Side-chain swaps in a nanobody against a lysozyme inhibitor domain

The target was a C-type lysozyme inhibitor domain-containing protein from Pseudoalteromonadaceae, possibly a single domain of it. The site lay across several beta strands and a neighboring loop rich in serine and glycine.

Target sequence: MIKPLLSGLALVTLCACAEQSAPSNYLCDETLSASIVEYSDDEARLTFKDAEFSLNRQVSGSGVKYSADNVLFWSKGDEAMLILKGKKYQCSLTK

Starting nanobody (VHH): QVQLVESGGGLVQPGGSLRLSCAASGRTPDYLSTNWVRQPPGKGLEWVSGIEDDSGSTTYADSVEGRFTIIRDNDKKMVYLQMTSLKTEDTAVYYCAKGVLFGSNLFYDYEGQGTQVTVSS

Predicted structure:
Amino acid sequence: MIKPLLSGLALVTLCACAEQSAPSNYLCDETLSASIVEYSDDEARLTFKDAEFSLNRQVSGSGVKYSADNVLFWSKGDEAMLILKGKKYQCSLTK
Amino acid sequence: QVQLVESGGGLVQPGGSLRLSCAASGRTPDYLSTNWVRQPPGKGLEWVSGIEDDSGSTTYADSVEGRFTIIRDNDKKMVYLQMTSLKTEDTAVYYCAKGVLFGSNLFYDYEGQGTQVTVSS
Repeated sequence: MIKPLLSGLALVTLCACAEQSAPSNYLCDETLSASIVEYSDDEARLTFKDAEFSLNRQVSGSGVKYSADNVLFWSKGDEAMLILKGKKYQCSLTK
Repeated sequence: QVQLVESGGGLVQPGGSLRLSCAASGRTPDYLSTNWVRQPPGKGLEWVSGIEDDSGSTTYADSVEGRFTIIRDNDKKMVYLQMTSLKTEDTAVYYCAKGVLFGSNLFYDYEGQGTQVTVSS
């Protein structure tokens, strides 16, 4: 019998190997959704205000810090600070 | 390379005064603040005071407000903690940290080695 080559095995394999980190969702300033996906030790993708940002992990004394030009995402516990073009947003992890 | 070095700790009697210094070298992002945190014997870290690197706005924990003053000298890249009316409860290792106080949490990038303050008769 024909096995579902295109959907079953390939998709499961890619999800298991490439996408180990589920998206972390945050609510910023009570109304704005942010989502971050870590896809390697040093790289993450932030989605905020309908834009995507490719971020690199930075050394920090506390929490986990990702940044790129004009954007910073810095999380610790259930809280995060997002800075975009100099504006700071208070973010909390959603359930 | 950013380095923070605390100094000025020592042994002092209750009611006395000390001035702690935090010397910073290297360049840090403008959105950071400089903060003093302390660790009393056998306890966790307690945030004490902070000053924003851009605005110079100061904040204090309730337990030290009115007794401690955080002071910044941008020309010397120094931040001080002027401590007065010291109590035995102020005994701790004091750390200088550069980060951001956001909500009740200090998010920090850099911290010094600490300086011991002992308030005892």

All structures and binding effects described here came from computational prediction, not from experiments. Residues are numbered sequentially along each chain, without an antibody numbering scheme. Each variant carried one or more swaps in the nanobody and was compared with the best design so far, called the reference.

The first swap was L101K, in the nanobody's CDR3 loop. The starting design could not be placed reliably on the target, so L101 had no known partners. With this swap, predicted recognition of the target improved, and the variant became the reference. K101 made no consistent contact with the target, so the contacts did not explain the gain.

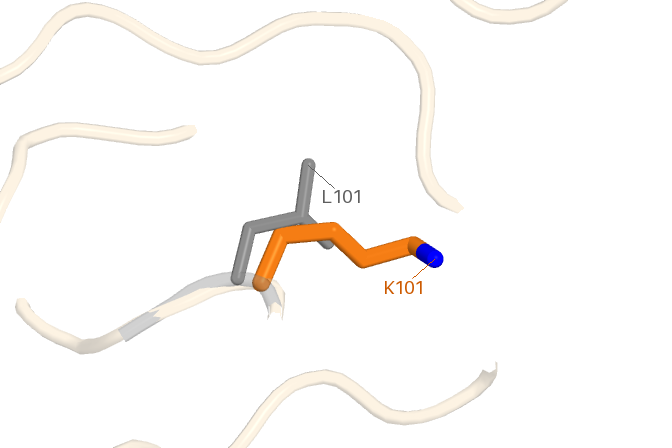
The L101K swap, with the old side chain gray and the new one orange; target residues, blue in close-ups, are too distant to appear here. In every panel, a dashed line is a polar contact in that particular model; the text goes by what most predictions agree on, which may be fewer bonds.

Y31F, S104G and L106Y came together. Y31, in CDR1, had hydrogen-bonded to target K65 and rested against L72, W74 and I83. In CDR3, S104 had hydrogen-bonded to target E79, and the L106 backbone to target K76. This variant was predicted to bind less tightly than the reference and was dropped. It had no dependable pose. Removing the hydrogen-bonding hydroxyls at 31 and 104 may have been responsible, though neither swap was isolated.

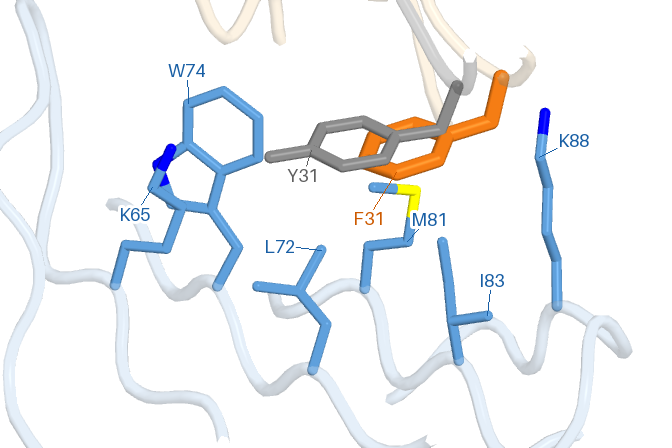
Y31F beside target K65, L72, W74, M81, I83 and K88.

Y31S was paired with F102D. Y31 had contacted target K65 and the patch around W74, while F102 had lain against target M81, K88, Y89 and Q90. The prediction: a far worse binder. No credible placement emerged, plausibly because small polar side chains could not cover the nonpolar surface that the two rings had occupied.

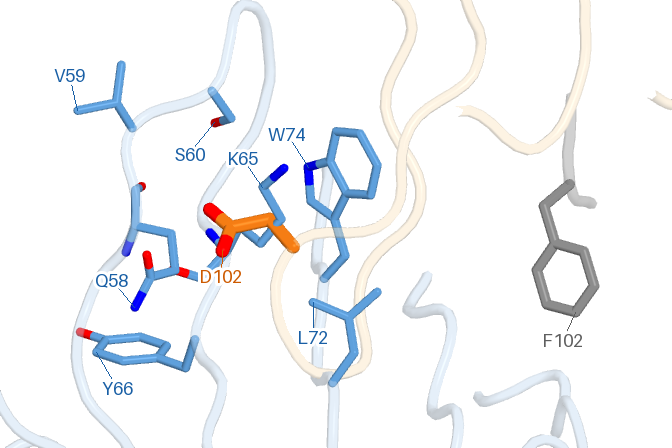
F102D, overlaid on the reference pose, with target residues including V59, S60, K65, L72 and W74.

Another variant combined S55G, S104N and L106Y. S55, in CDR2, had no lasting target contact, S104 had bonded to target E79, and the L106 backbone to target K76. As modelled, this one bound better, and all three swaps entered the reference. G55 still made no steady contact, N104 kept the bonds to E79 and also packed against it, and Y106 kept the backbone bond. Nearby, nanobody Y108 gained a hydrogen bond to the target G61 backbone, and D109 settled against target S60. CDR3 may have seated more snugly, but this comparison could not credit any one swap.

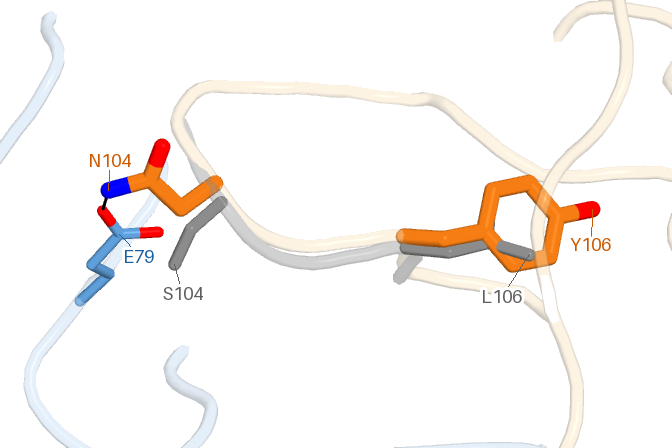
S104N and L106Y with target E79.

F107K replaced a ring that had rested on target W74, S75 and K76. The computed verdict was severe impairment, and the reference stood. The nanobody no longer found a reliable position. Lysine probably lacked the flat surface suited to W74, and it would also have brought positive charge near target K76.

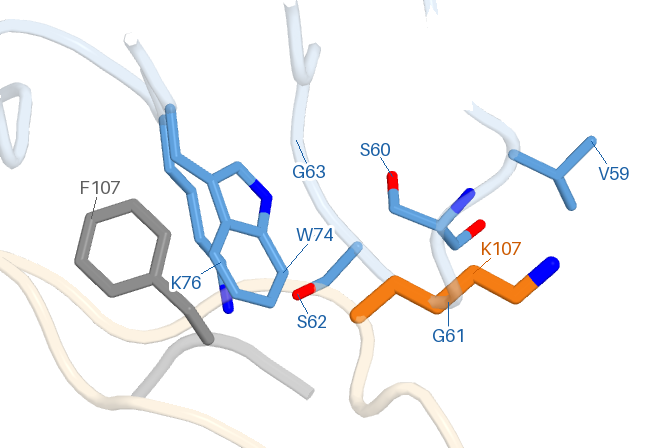
F107K, overlaid on the reference pose, with the target's V59 to G63 stretch, W74 and K76.

F102M, N105I and Y106L were made together. F102 had touched target M81, K88, Y89 and Q90, N105 had hydrogen-bonded to target E79 and the K76 backbone, and Y106 had bonded to K76 through its own backbone. The predicted consequence for complex formation was a loss. M102 no longer reached Y89, I105 touched K76 and E79 without hydrogen bonds, and L106 kept its backbone bond. Nanobody Y31 also lost target K65 and W74, and N104 lost its backbone bond to E79. A thinner polar network was a likely contributor.

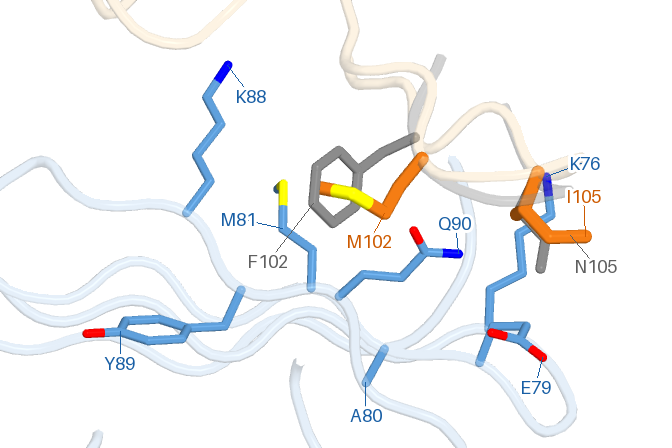
F102M and N105I with target K76, E79, A80, M81 and K88 to Q90.

F102D and F107L altered the rings that had covered the target's M81 and W74 patches, respectively. With both in place, recognition was expected to deteriorate sharply. The complex was too uncertain to read contacts from. Aspartate likely suited the M81 patch poorly, and leucine may have been an incomplete substitute for a ring, but their shares could not be separated.

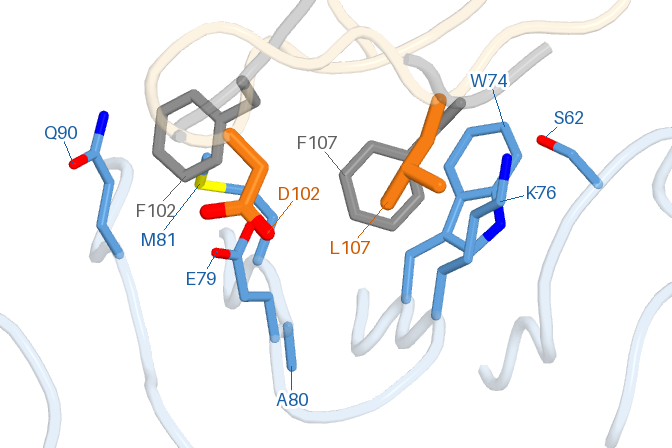
F102D and F107L with target S62, W74, K76, E79, A80, M81 and Q90.

Y106L was then made alone. The only target contact of Y106 had been its backbone bond to K76. The variant was predicted to bind far less tightly than the reference. L106 retained that bond, while nanobody Y31 lost its hydrogen bond to target K65. Local contacts did not explain so large a drop, although a ring at 106 may have supported the loop's shape. The same swap had cost less alongside F102M and N105I, a reminder that effects need not add up.

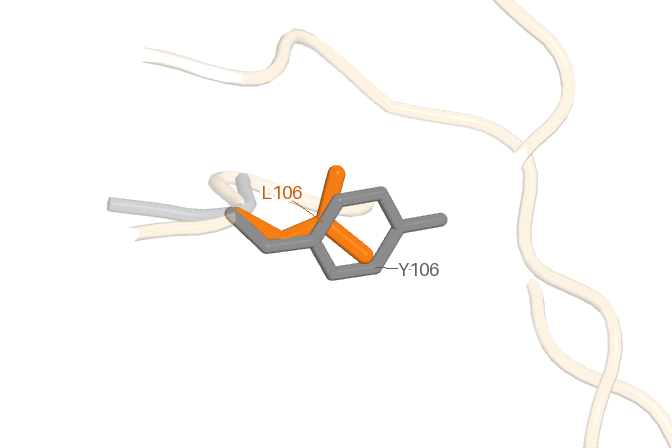
Y106L, with no target residue near enough to be drawn.

F102V put a short, branched side chain where the ring had met target M81, K88, Y89 and Q90. The modelled result: a worse binder. V102 touched target E79, A80 and M81, leaving the K88 to Q90 stretch uncovered. Nanobody V100, G103 and F107 gained contacts with target W74, Q90 and E79, respectively, but N104 lost its side-chain hold on E79 and N105 its bond to the K76 backbone. Being hydrophobic was apparently not enough at 102 without the reach of phenylalanine.

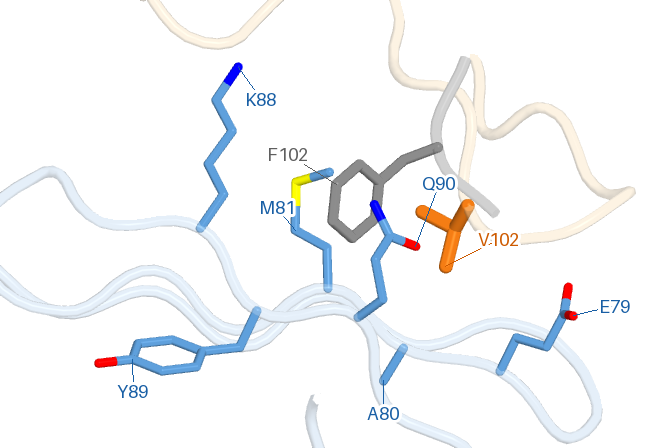
F102V with target E79, A80, M81, K88, Y89 and Q90.

D109S changed an aspartate that had formed a salt bridge with target K65 and leaned on S60 and W74. In the prediction, this variant bound much worse. It had no trustworthy pose. Serine can hydrogen-bond but carries no charge, so the missing salt bridge was the likely cause.

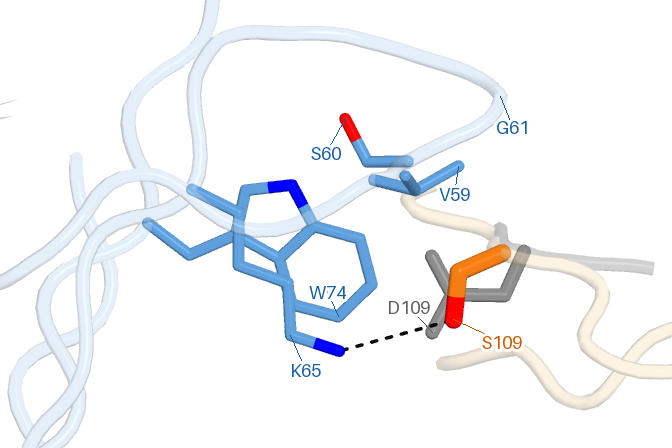
D109S with target V59, S60, G61, K65 and W74.

D109G removed the same side chain from its place beside target S60, K65 and W74. The verdict for predicted binding was heavy impairment. The nanobody's placement became uncertain. Glycine offered K65 no charged partner and may also have loosened the loop.

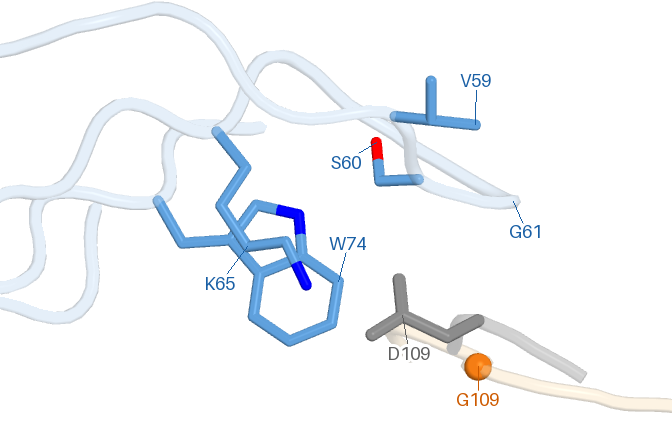
D109G, overlaid on the reference pose, with target V59, S60, G61, K65 and W74.

N104I, F107S and D109W were combined. N104 had bonded to target E79, F107 had covered target W74 to K76, and D109 had paired with target K65. For complex formation, the computed outcome was a large loss, with no convincing pose. Each swap changed the chemical character of an interface residue, so any or all could have contributed.

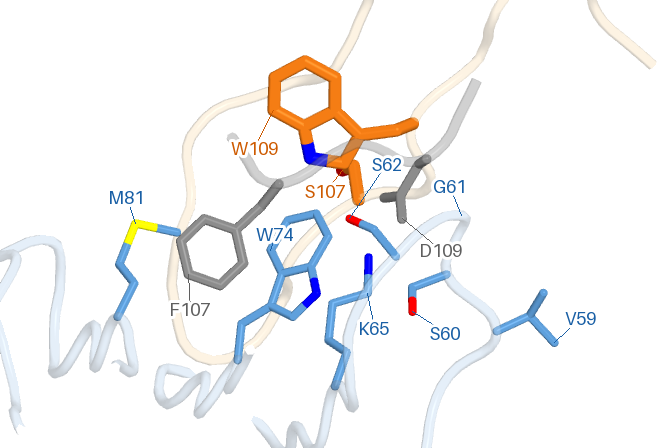
D109W and F107S, overlaid on the reference pose, with target V59 to S62, K65, W74 and M81.

D109L exchanged the partner of target K65 for a nonpolar residue of roughly similar shape. Once it was made, modelled recognition deteriorated greatly. No clear binding position remained. Together with the serine and glycine results, this suggested that filling the space could not replace the negative charge.

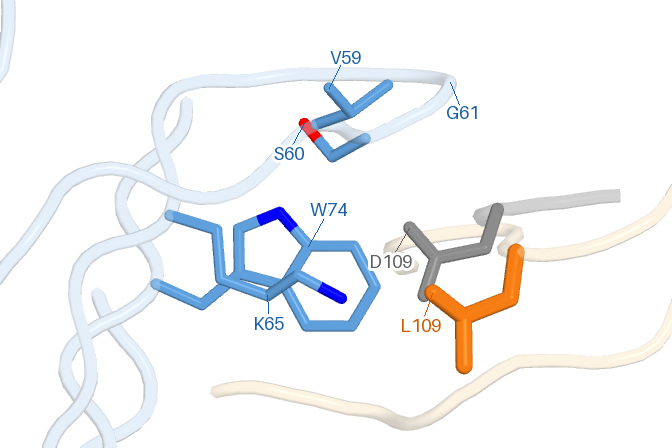
D109L, overlaid on the reference pose, with target V59, S60, G61, K65 and W74.

Y108V was joined with D109S. Y108 had lain along target G61 and S62, held by packing and hydrogen bonds, including backbone-to-backbone ones, while D109 had paired with target K65. This variant was expected to bind far less tightly than the reference. Its pose was unresolved. Since D109S alone had done similar damage, little could be learned about valine at 108.

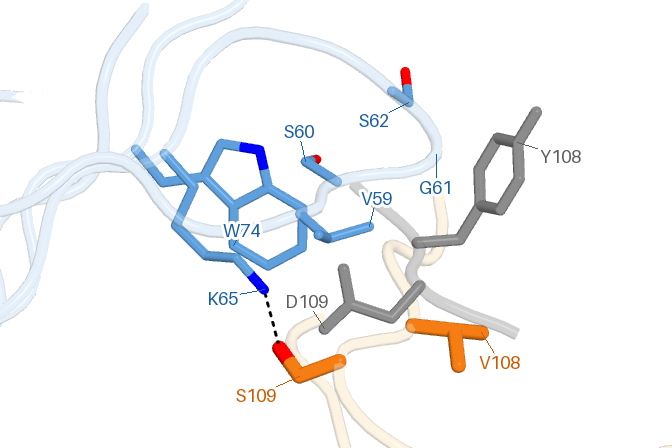
Y108V and D109S with target V59 to S62, K65 and W74.

L32G, in CDR1, and F107L changed residues that had both touched target W74, with F107 also meeting S75 and K76. The forecast: a much poorer binder. The variant could not be positioned with confidence. Stripping cover from the tryptophan was a plausible reason, although neither swap was tested alone.

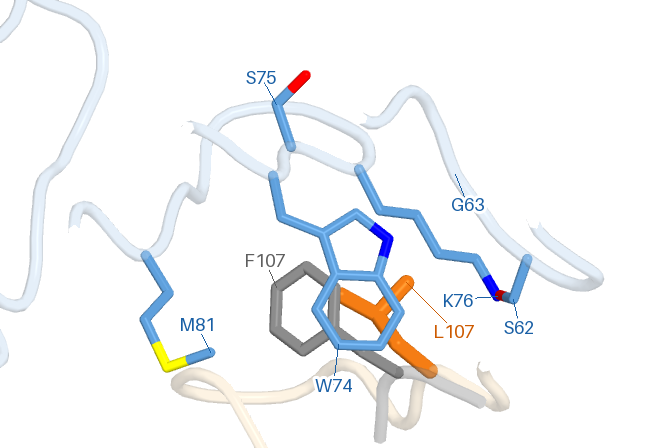
F107L with target S62, G63, W74, S75, K76 and M81.

N104S and Y106F were made as a pair. N104 had bonded to and packed against target E79, and the Y106 backbone had bonded to target K76. By the calculation, this variant bound better, and it became the reference. S104 kept the hydrogen bonds without the packing, and F106 kept the backbone bond. These contacts did not account for the gain, but they suggested that neither asparagine at 104 nor the hydroxyl at 106 was needed.

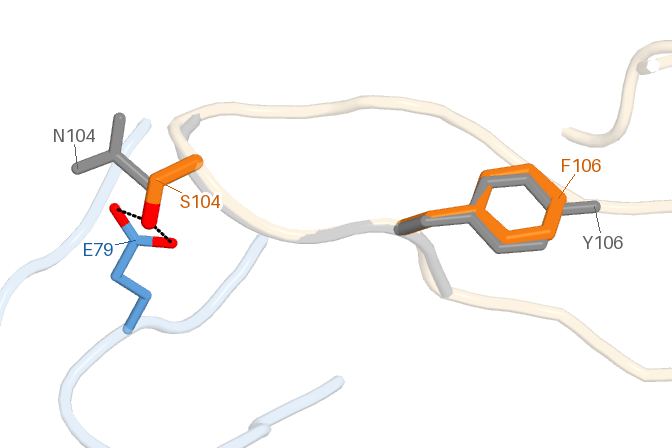
N104S and Y106F with target E79.

F102M was combined with F106L. F102 had spanned target M81, K88, Y89 and Q90, and the F106 backbone had bonded to target K76. The predicted verdict was impairment, so the reference was kept. M102 lost Y89, L106 retained the backbone bond, and nanobody F107 picked up contact with target E79. Both swaps removed rings that earlier single swaps had pointed to as useful, so either may have contributed.

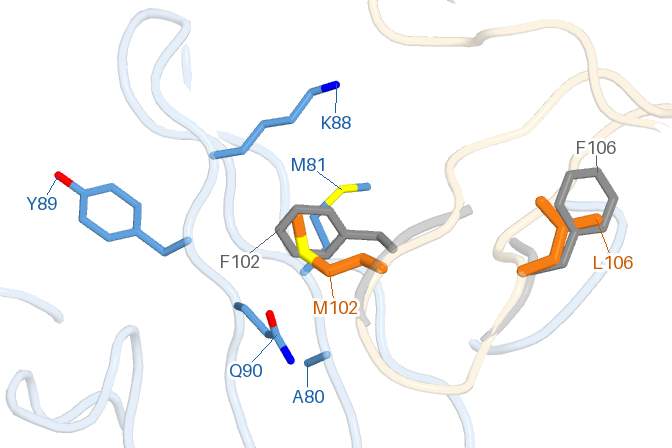
F102M and F106L with target A80, M81, K88, Y89 and Q90.

The best design overall was the one produced by N104S and Y106F. With position 104 back to serine, it differed from the start by S55G, L101K and L106F. It was predicted to bind far better than the starting nanobody, although its modelled interface was only moderately certain.

Final sequence: QVQLVESGGGLVQPGGSLRLSCAASGRTPDYLSTNWVRQPPGKGLEWVSGIEDDGGSTTYADSVEGRFTIIRDNDKKMVYLQMTSLKTEDTAVYYCAKGVKFGSNFFYDYEGQGTQVTVSS

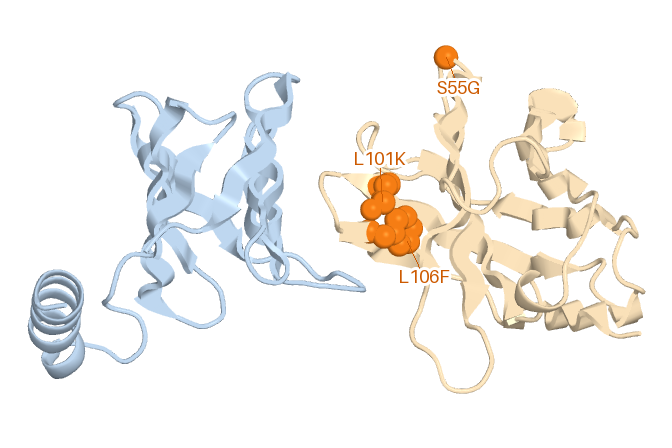
The whole final complex, with the target pale blue, the nanobody pale orange and the side chains that differ from the start as orange spheres.

Taken together, the predictions favored a binder that covered the target's nonpolar strand surface with large hydrophobic side chains, mostly aromatic. Nanobody Y31, L32 and F107 gathered around target W74, V100 and F102 covered target M81, and F102 reached on to K88, Y89 and Q90. Around this core they favored aspartate at 109 opposite target K65, small hydrogen-bonding residues at 104 and 105 facing target E79 and K76, and a backbone at Y108 paired with target G61 and S62. They also preferred lysine to leucine at 101 and an aromatic ring to leucine at 106, although neither side chain steadily touched the target.

The clearest swaps to avoid, by these predictions, were neutral residues at 109, lysine at 107, valine at 102 and leucine at 106. Variants that otherwise replaced the rings at 31, 102 or 107, or removed the polar side chains at 104 or 105, also fared worse, though that evidence came only from combined swaps.